Side-chain swaps in a minibinder against the BTB domain of inhibitor of Bruton tyrosine kinase

The target is the BTB domain of human inhibitor of Bruton tyrosine kinase.

Target sequence: HDVTFQVGNRLFPAHKYILAVHSDFFQKLFLSDGNTSEFTDIYQKDEDSAGCHLFVVEKVHPDMFEYLLQFIYTDTCDFLT

Starting binder: NPEWEKTYEEFEKLFEAFIEAAKNDDEDEEEAILERMQNKEEEAAKSLNYASKKEIGYIRFLLEIMTTLIRIAKKYIERRRQ

Predicted structure:
Amino acid sequence: HDVTFQVGNRLFPAHKYILAVHSDFFQKLFLSDGNTSEFTDIYQKDEDSAGCHLFVVEKVHPDMFEYLLQFIYTDTCDFLT
Amino acid sequence: NPEWEKTYEEFEKLFEAFIEAAKNDDEDEEEAILERMQNKEEEAAKSLNYASKKEIGYIRFLLEIMTTLIRIAKKYIERRRQ
Repeated sequence: HDVTFQVGNRLFPAHKYILAVHSDFFQKLFLSDGNTSEFTDIYQKDEDSAGCHLFVVEKVHPDMFEYLLQFIYTDTCDFLT
Repeated sequence: NPEWEKTYEEFEKLFEAFIEAAKNDDEDEEEAILERMQNKEEEAAKSLNYASKKEIGYIRFLLEIMTTLIRIAKKYIERRRQ
């Protein structure tokens, strides 16, 4: 994993390449090169010692974010199964 | 509180209600909630016309979530019909 999202009390490790291929938003977010001042309610915290970026996502329920990620990675989610 | 934030909050509640309708096998309620979710997505998309530069990126992110959840609800309904 090269990115982690914090949504509420939950952490979602992910892969920038996979997200960017399926989402114009994530593509733009990662191209900002750590400058998230042009995004309200999503911002980057410090990079960890392994080079993994941490982003904090506000105003989104962690279950909804989880469904988004599951759908991007698998074209389905646990709700559908 | 901008209107698009409230619209998105209401959308999340609609998706939770969809899940409950699905658990109860209430097909009429599932379809009614899906239509309301689509209307909320359209409402949020209109906010892009008046959003500030700082808001546009985040509103697009919320729209992506809404579009994905709508696709999930549609796939659920399609699978049941088969």

Nobody has measured binding here, so every structure and outcome below is a computed prediction.

1. In this binder, swapping glutamate 12 to leucine and leucine 62 to methionine is predicted to reduce binding. Glu12, on the binder's first helix, packs against target His61 and Met64 and hydrogen bonds to the His61 backbone. Leucine keeps the packing but cannot make that bond, a plausible cost. Position 62, on the third helix, goes from grazing target Val60 to having no lasting contact.

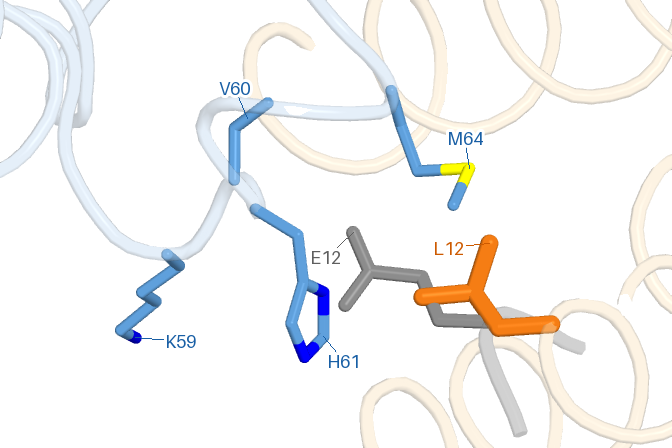
Glutamate 12 to leucine near Lys59, Val60, His61 and Met64, with the old side chain gray, the new one orange and the target blue. These views use one predicted model apiece and draw its polar contacts as dashes; a bond that most other predictions lack is treated as absent in the text.

2. Swapping glutamate 5 to arginine, tyrosine 8 to glutamate and phenylalanine 61 to isoleucine is a large predicted loss for binding. On the first helix, Arg5 gives up a salt bridge to target Lys59, while Glu8 takes over Glu12's bond to the target His61 backbone. On the third, Ile61 keeps target Phe25 but leaves Val57 and Phe65. The whole binder shifts, making blame hard to assign.

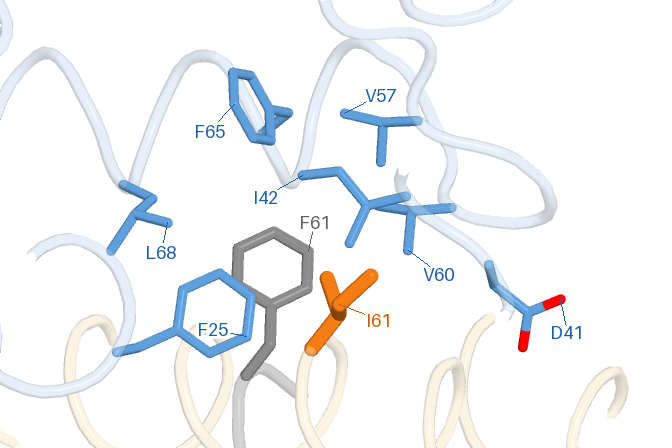
Phenylalanine 61 to isoleucine, with target Phe25, Ile42, Val57, Val60 and Phe65.

3. For the candidate with phenylalanine 15 to leucine, tyrosine 58 to histidine and glutamate 64 to aspartate, predicted affinity is lower than the starting design's. Leu15, on the first helix, still meets target Met64 and Tyr67. On the third, His58 trades a hydrogen bond to the target Glu58 backbone for one to Asp41. Asp64 loses the bond to target Ser23, probably because it is one carbon shorter.

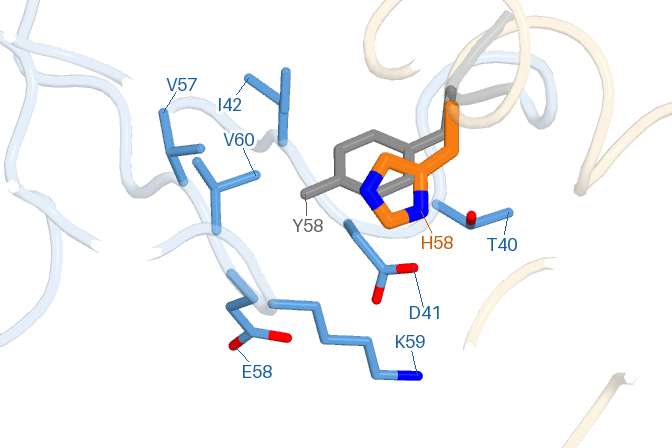
Tyrosine 58 to histidine, with target Thr40, Asp41, Ile42 and Glu58.

4. The binding call for isoleucine 19 to methionine with arginine 60 to leucine is a predicted gain. Ile19, on the first helix, touches only target Phe79, while the longer methionine also reaches Tyr67. Arg60, on the third, has no stable partner, but leucine settles against target Phe25. Both add nonpolar contact with aromatic rings, so either could be helping. Both swaps carry forward into the new best design so far.

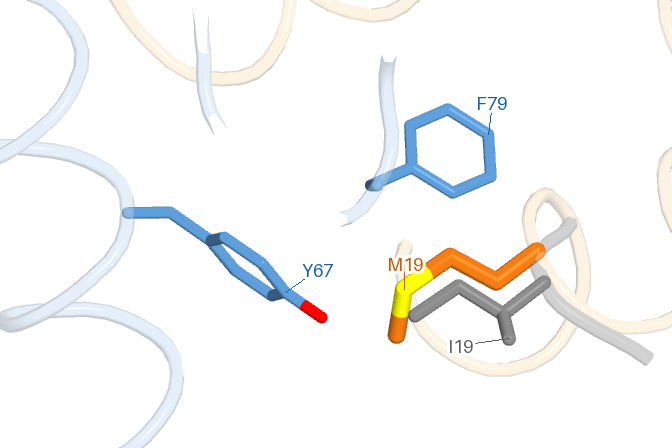
Isoleucine 19 to methionine, with target Tyr67 and Phe79.

5. With phenylalanine 15 to leucine and glutamate 64 to lysine, the modelled binder is likely much looser than the best design so far. Leu15 keeps target Met64 and Tyr67 and adds Phe79. Lys64 loses both the hydrogen bond to target Ser23 and the packing on Phe25, and binder Leu60 also leaves Phe25. That patch looks like the trouble, though the smaller side chain at 15 may contribute.

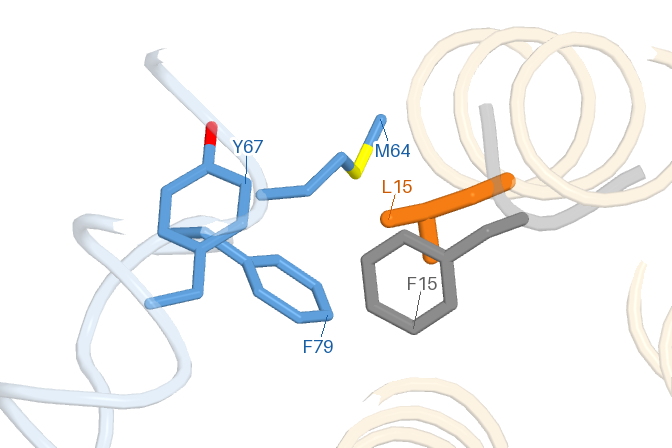
Phenylalanine 15 to leucine, with target Met64, Tyr67 and Phe79.

6. Swapping tyrosine 58 to leucine and isoleucine 65 to lysine is predicted to reduce binding sharply. The model cannot place this binder reliably, so there are no new contacts to read. Leucine cannot make Tyr58's hydrogen bond to the target Glu58 backbone. Ile65, on the third helix, rests on target Val60, and a charge against that nonpolar surface is a reasonable suspect.

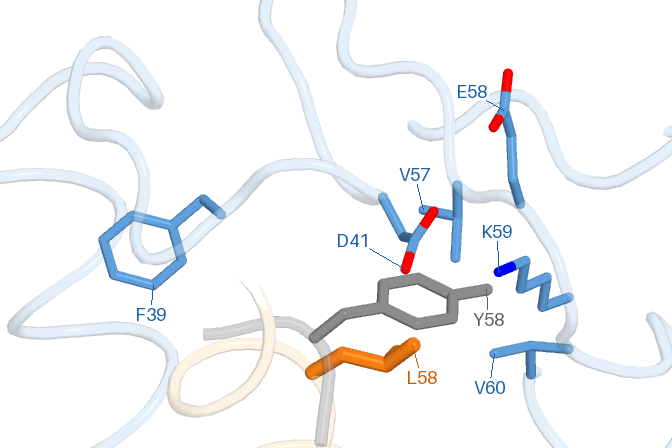
Tyrosine 58 to leucine, with target Asp41, Glu58, Lys59 and Val60.

7. Glutamate 5 to lysine, glutamate 12 to glycine and alanine 22 to phenylalanine add up to a large predicted loss. All sit on the first helix. Lys5 pairs with target Asp41 but faces the like charge of Lys59, its former partner. Gly12 loses target His61, hardly reaches Met64 and may loosen the helix. Phe22, despite its size, loses alanine's contact with target Phe79.

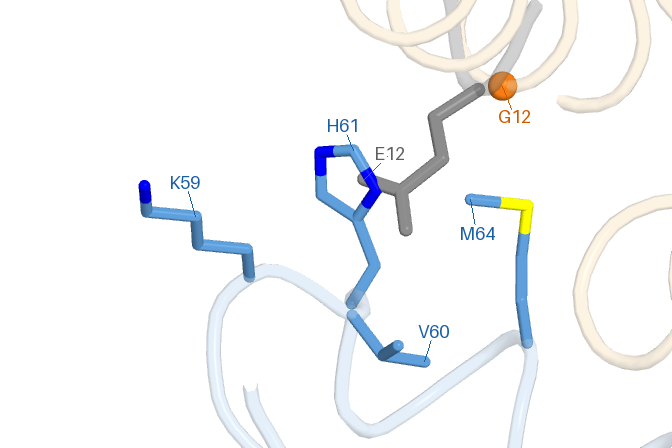
Glutamate 12 to glycine, with target His61 and Met64.

8. For lysine 53 to tyrosine, leucine 69 to tryptophan and isoleucine 72 to phenylalanine, predicted affinity is lower than for the best design so far. Along the third helix, Tyr53 gains a hydrogen bond to target Ser37, and Trp69 adds target Leu68 to Met64 and Tyr67. Phe72, however, loses target Tyr67 and Leu80. Binder Glu12 and Phe15 also shed contacts, suggesting that the two large rings crowd the interface.

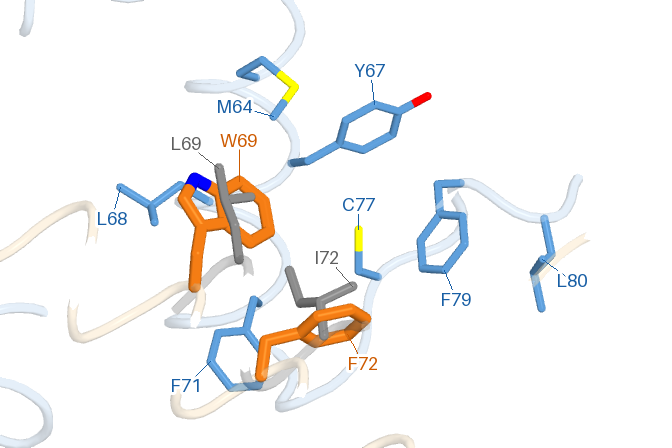
Isoleucine 72 to phenylalanine and leucine 69 to tryptophan, with target Met64, Tyr67, Phe71, Phe79 and Leu80.

9. The call for glutamate 16 to aspartate, isoleucine 65 to tyrosine and lysine 75 to glutamate is a large predicted loss. Asp16, on the first helix, largely withdraws from target Met64. Tyr65 adds target Met64 and Leu68, but binder Thr68 and Leu69 lose aromatic partners, perhaps displaced by its bulk. Late in the third helix, Glu75 loses target Phe71 and both the salt bridge and backbone bond to Asp75.

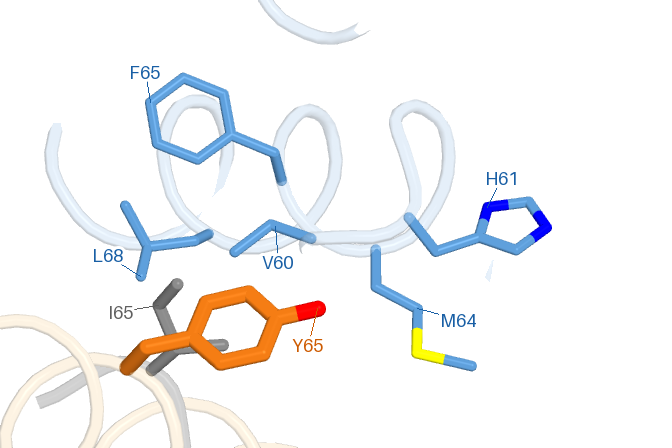
Isoleucine 65 to tyrosine, with target Val60, Met64 and Leu68.

10. With glutamate 12 to aspartate, methionine 19 to histidine and arginine 79 to histidine, binding is expected to be much looser. Asp12 keeps the charge but no longer reaches target His61, so length seems to matter. His19 bonds to the target Phe79 backbone and touches Leu80, but leaves Tyr67. Position 79, at the end of the third helix, has little contact to lose.

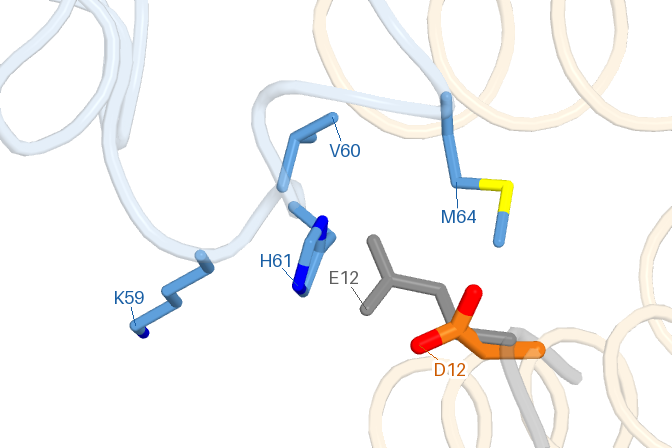
Glutamate 12 to aspartate, with target His61 and Met64.

11. Swapping tyrosine 58 to glutamate, glutamate 64 to leucine and arginine 79 to lysine leaves predicted binding about the same. Binder Glu58 replaces its backbone bond with a hydrogen bond to target Thr40 and a salt bridge to Lys59, though it sits near the negative Asp41. Leu64 trades target Ser23 for nonpolar contact with Phe25, Phe26 and Leu68. Lys79 bonds to the target Leu80 backbone. Gains and losses may cancel, and none of these swaps is kept.

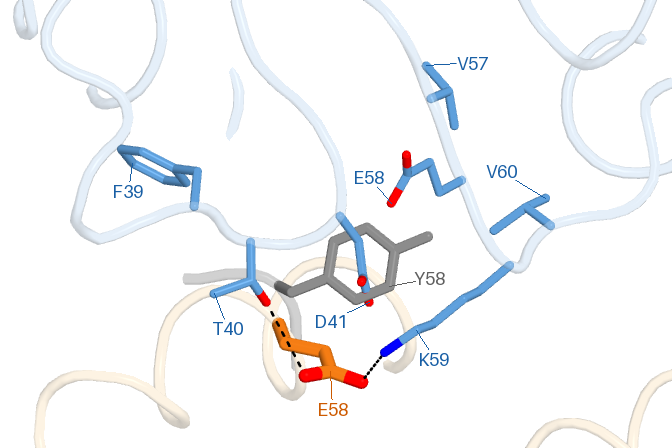
Tyrosine 58 to glutamate, with target Thr40, Asp41, Glu58 and Lys59.

12. Glutamate 16 to serine, alanine 22 to glycine and lysine 54 to arginine are together predicted to be binding-neutral. Ser16 only skims target Met64, and Gly22 loses target Phe79. Arg54, early in the third helix, forms a salt bridge with target Asp41 where lysine merely brushed Glu38. Either these contacts matter little or they offset each other, and the best design so far stands.

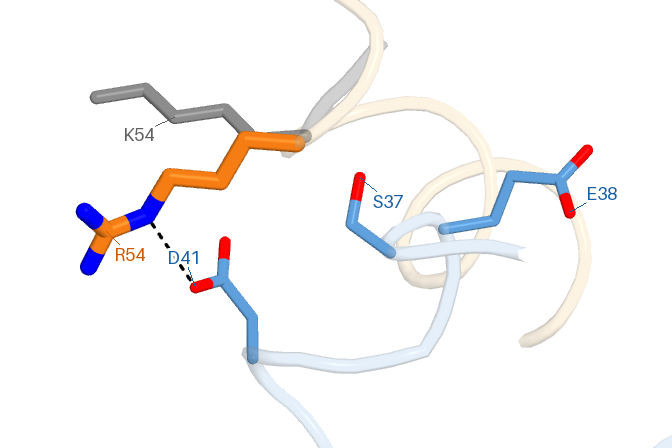
Lysine 54 to arginine, with target Ser37, Glu38 and Asp41.

13. For glutamate 5 to tryptophan, glutamate 64 to tyrosine and isoleucine 72 to methionine, predicted affinity is far lower. Trp5 touches target Lys59 but cannot form the salt bridge. Tyr64 bonds to the target His22 backbone instead of Ser23, and both it and Leu60 leave target Phe25. Met72 and Lys75 both lose target Leu80. With several patches disturbed, no single cause stands out.

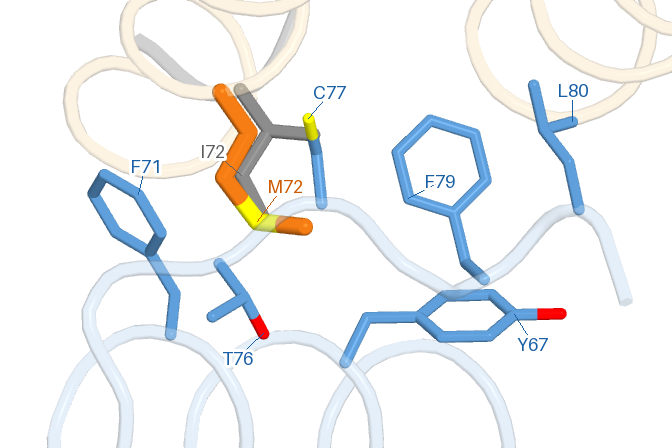
Isoleucine 72 to methionine, with target Tyr67, Phe71, Cys77, Phe79 and Leu80.

14. The predicted call for glutamate 5 to glutamine, lysine 75 to tyrosine and tyrosine 76 to phenylalanine is essentially no change. Gln5 still touches target Lys59, and Tyr75 keeps target Phe71 while trading Asp75 and Leu80 for Thr76. Phe76 covers target Phe79 and Leu80 just as tyrosine does. Two salt bridges disappear at no evident cost, so neither looks essential. The swaps are not carried forward.

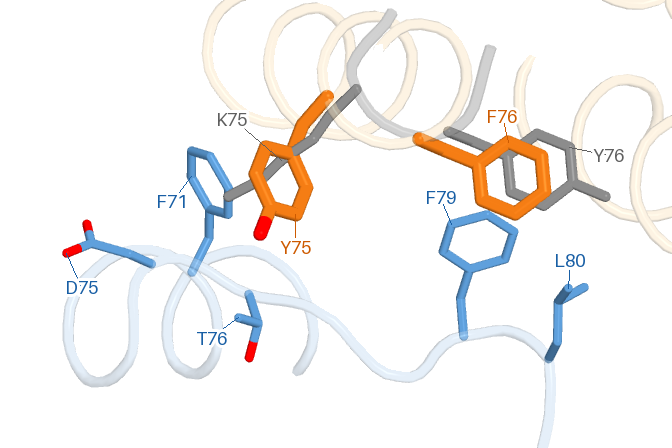
Lysine 75 to tyrosine and tyrosine 76 to phenylalanine, with target Phe71, Asp75, Phe79 and Leu80.

15. With alanine 22 to isoleucine, isoleucine 56 to asparagine and arginine 71 to valine, the modelled binder is likely looser. Ile22 keeps target Phe79. On the third helix, Val71 keeps target Phe71, and Asn56 loses only a glancing touch on target Glu38. These local contacts explain little, but elsewhere Leu60 and Glu64 leave target Phe25 and Ile72 leaves target Tyr67.

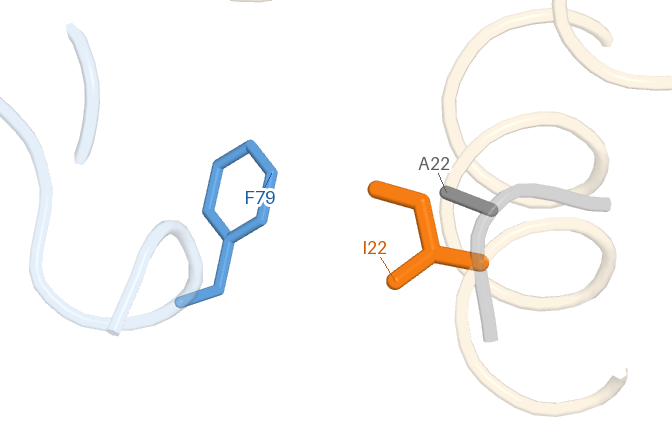
Alanine 22 to isoleucine, with target Phe79.

16. Swapping glutamate 12 to proline and tyrosine 58 to phenylalanine is predicted to cut binding substantially. Pro12 still packs against target His61 and Met64, and Phe58 lies against target Asp41, Lys59 and Val60. Yet each loses a hydrogen bond to the target backbone, at His61 and Glu58 respectively. Proline may also distort the first helix.

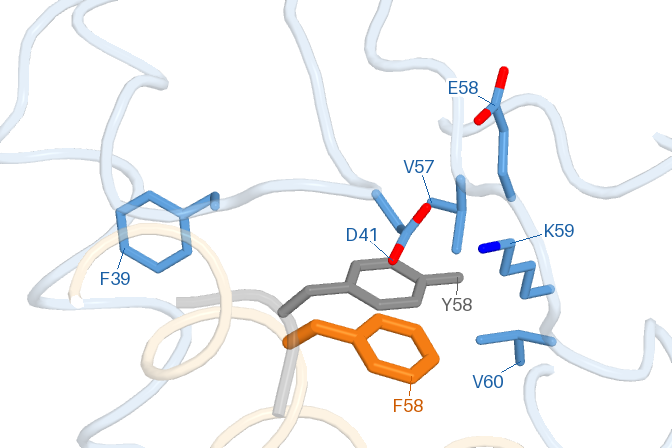
Tyrosine 58 to phenylalanine, with target Asp41, Glu58, Lys59 and Val60.

17. Phenylalanine 61 to glycine, leucine 69 to asparagine and arginine 79 to alanine make a predicted loss for binding. Phe61 sits among target Phe25, Phe26, Val57 and Phe65, and glycine leaves that hydrophobic site nearly empty. Asn69 keeps target Met64 but loses Tyr67, while Ala79 gives up only faint contacts. The missing nonpolar packing is the likeliest explanation.

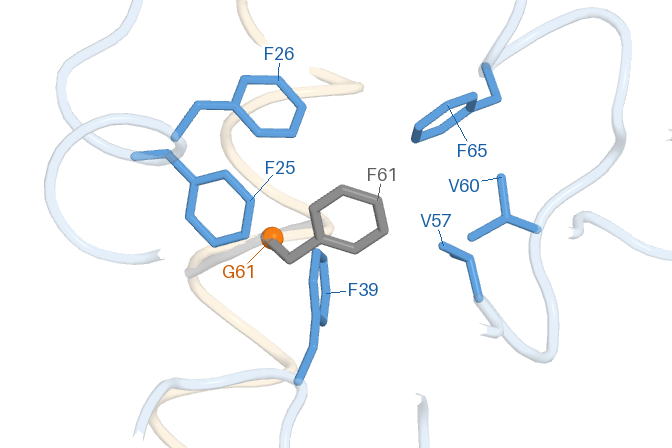
Phenylalanine 61 to glycine, with target Phe25, Phe26, Val57 and Phe65.

18. For glutamate 16 to glycine with lysine 53 to methionine, predicted affinity is similar to that of the best design so far. Gly16 loses target Met64, and Met53 only grazes target Glu38, as lysine does. As with serine earlier, position 16's contact appears dispensable. Neither swap is kept.

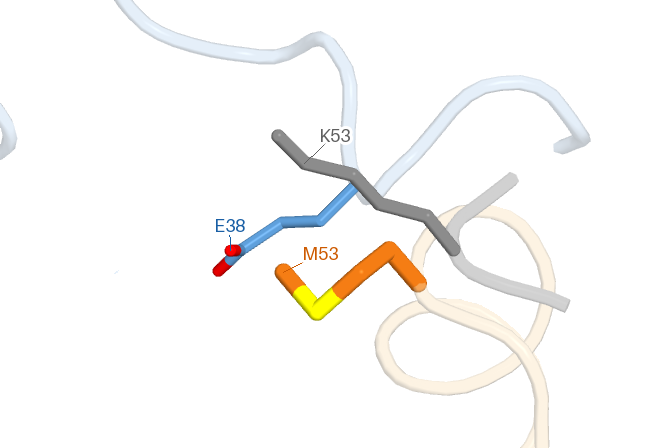
Lysine 53 to methionine, with target Glu38.

19. The call for lysine 40 to leucine, phenylalanine 61 to leucine and leucine 69 to histidine is a predicted gain. Position 40, on the second helix, is off the interface before and after. Leu61 keeps only target Phe25, and His69 retains target Met64 and Tyr67. Elsewhere, Phe11 reaches target Met64 and Lys53 forms a salt bridge with target Glu38, while Met19 and Leu60 lose the contacts they added earlier. The binder may seat better overall, but the contacts do not single out a cause. All three swaps are kept.

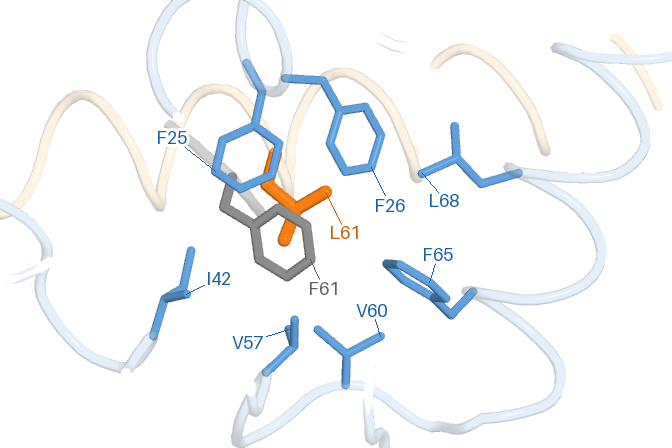
Phenylalanine 61 to leucine, with target Phe25, Phe26, Val57 and Phe65.

That last candidate is the best overall, with a confidently modelled interface and better predicted binding than the start. It carries isoleucine 19 to methionine, lysine 40 to leucine, arginine 60 to leucine, phenylalanine 61 to leucine and leucine 69 to histidine.

Final binder: NPEWEKTYEEFEKLFEAFMEAAKNDDEDEEEAILERMQNLEEEAAKSLNYASKKEIGYILLLLEIMTTHIRIAKKYIERRRQ

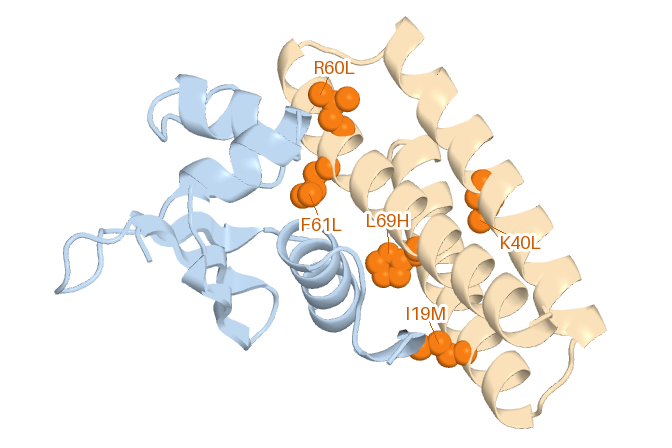
The final complex, with the target pale blue, the binder pale orange and the changed side chains as orange spheres.

So what does this target want? Every candidate combines swaps, so individual preferences are inferences. The predictions favor broad, mostly nonpolar coverage from the first and third helices. Binder Phe15 and His69 cover target Met64 and Tyr67, while Phe18, Met19 and an aromatic residue at 76 cover target Phe79. Medium aliphatic side chains suit the core: leucine at 61 against target Phe25, isoleucine at 65 against target Val60, and isoleucine at 72 among target Tyr67, Phe71, Cys77, Phe79 and Leu80.

Around that core, the predictions favor polar side chains with enough reach. Glu12 bonds to the target His61 backbone, and every candidate replacing it fares worse. Binder Tyr58 bonds to the target Glu58 backbone and Glu64 to target Ser23, although glutamate at 58 and leucine at 64 are tolerated together, with new contacts of their own. Position 16 is forgiving of small residues.

The predictions argue against lysine or tyrosine at binder positions 64 and 65, glycine at 61, large rings at 69 and 72 together, and shortening Glu12 or Glu64 to aspartate. They also disfavor candidates that put a like charge on the binder opposite target Lys59 or Asp75, at positions 5 and 75 respectively.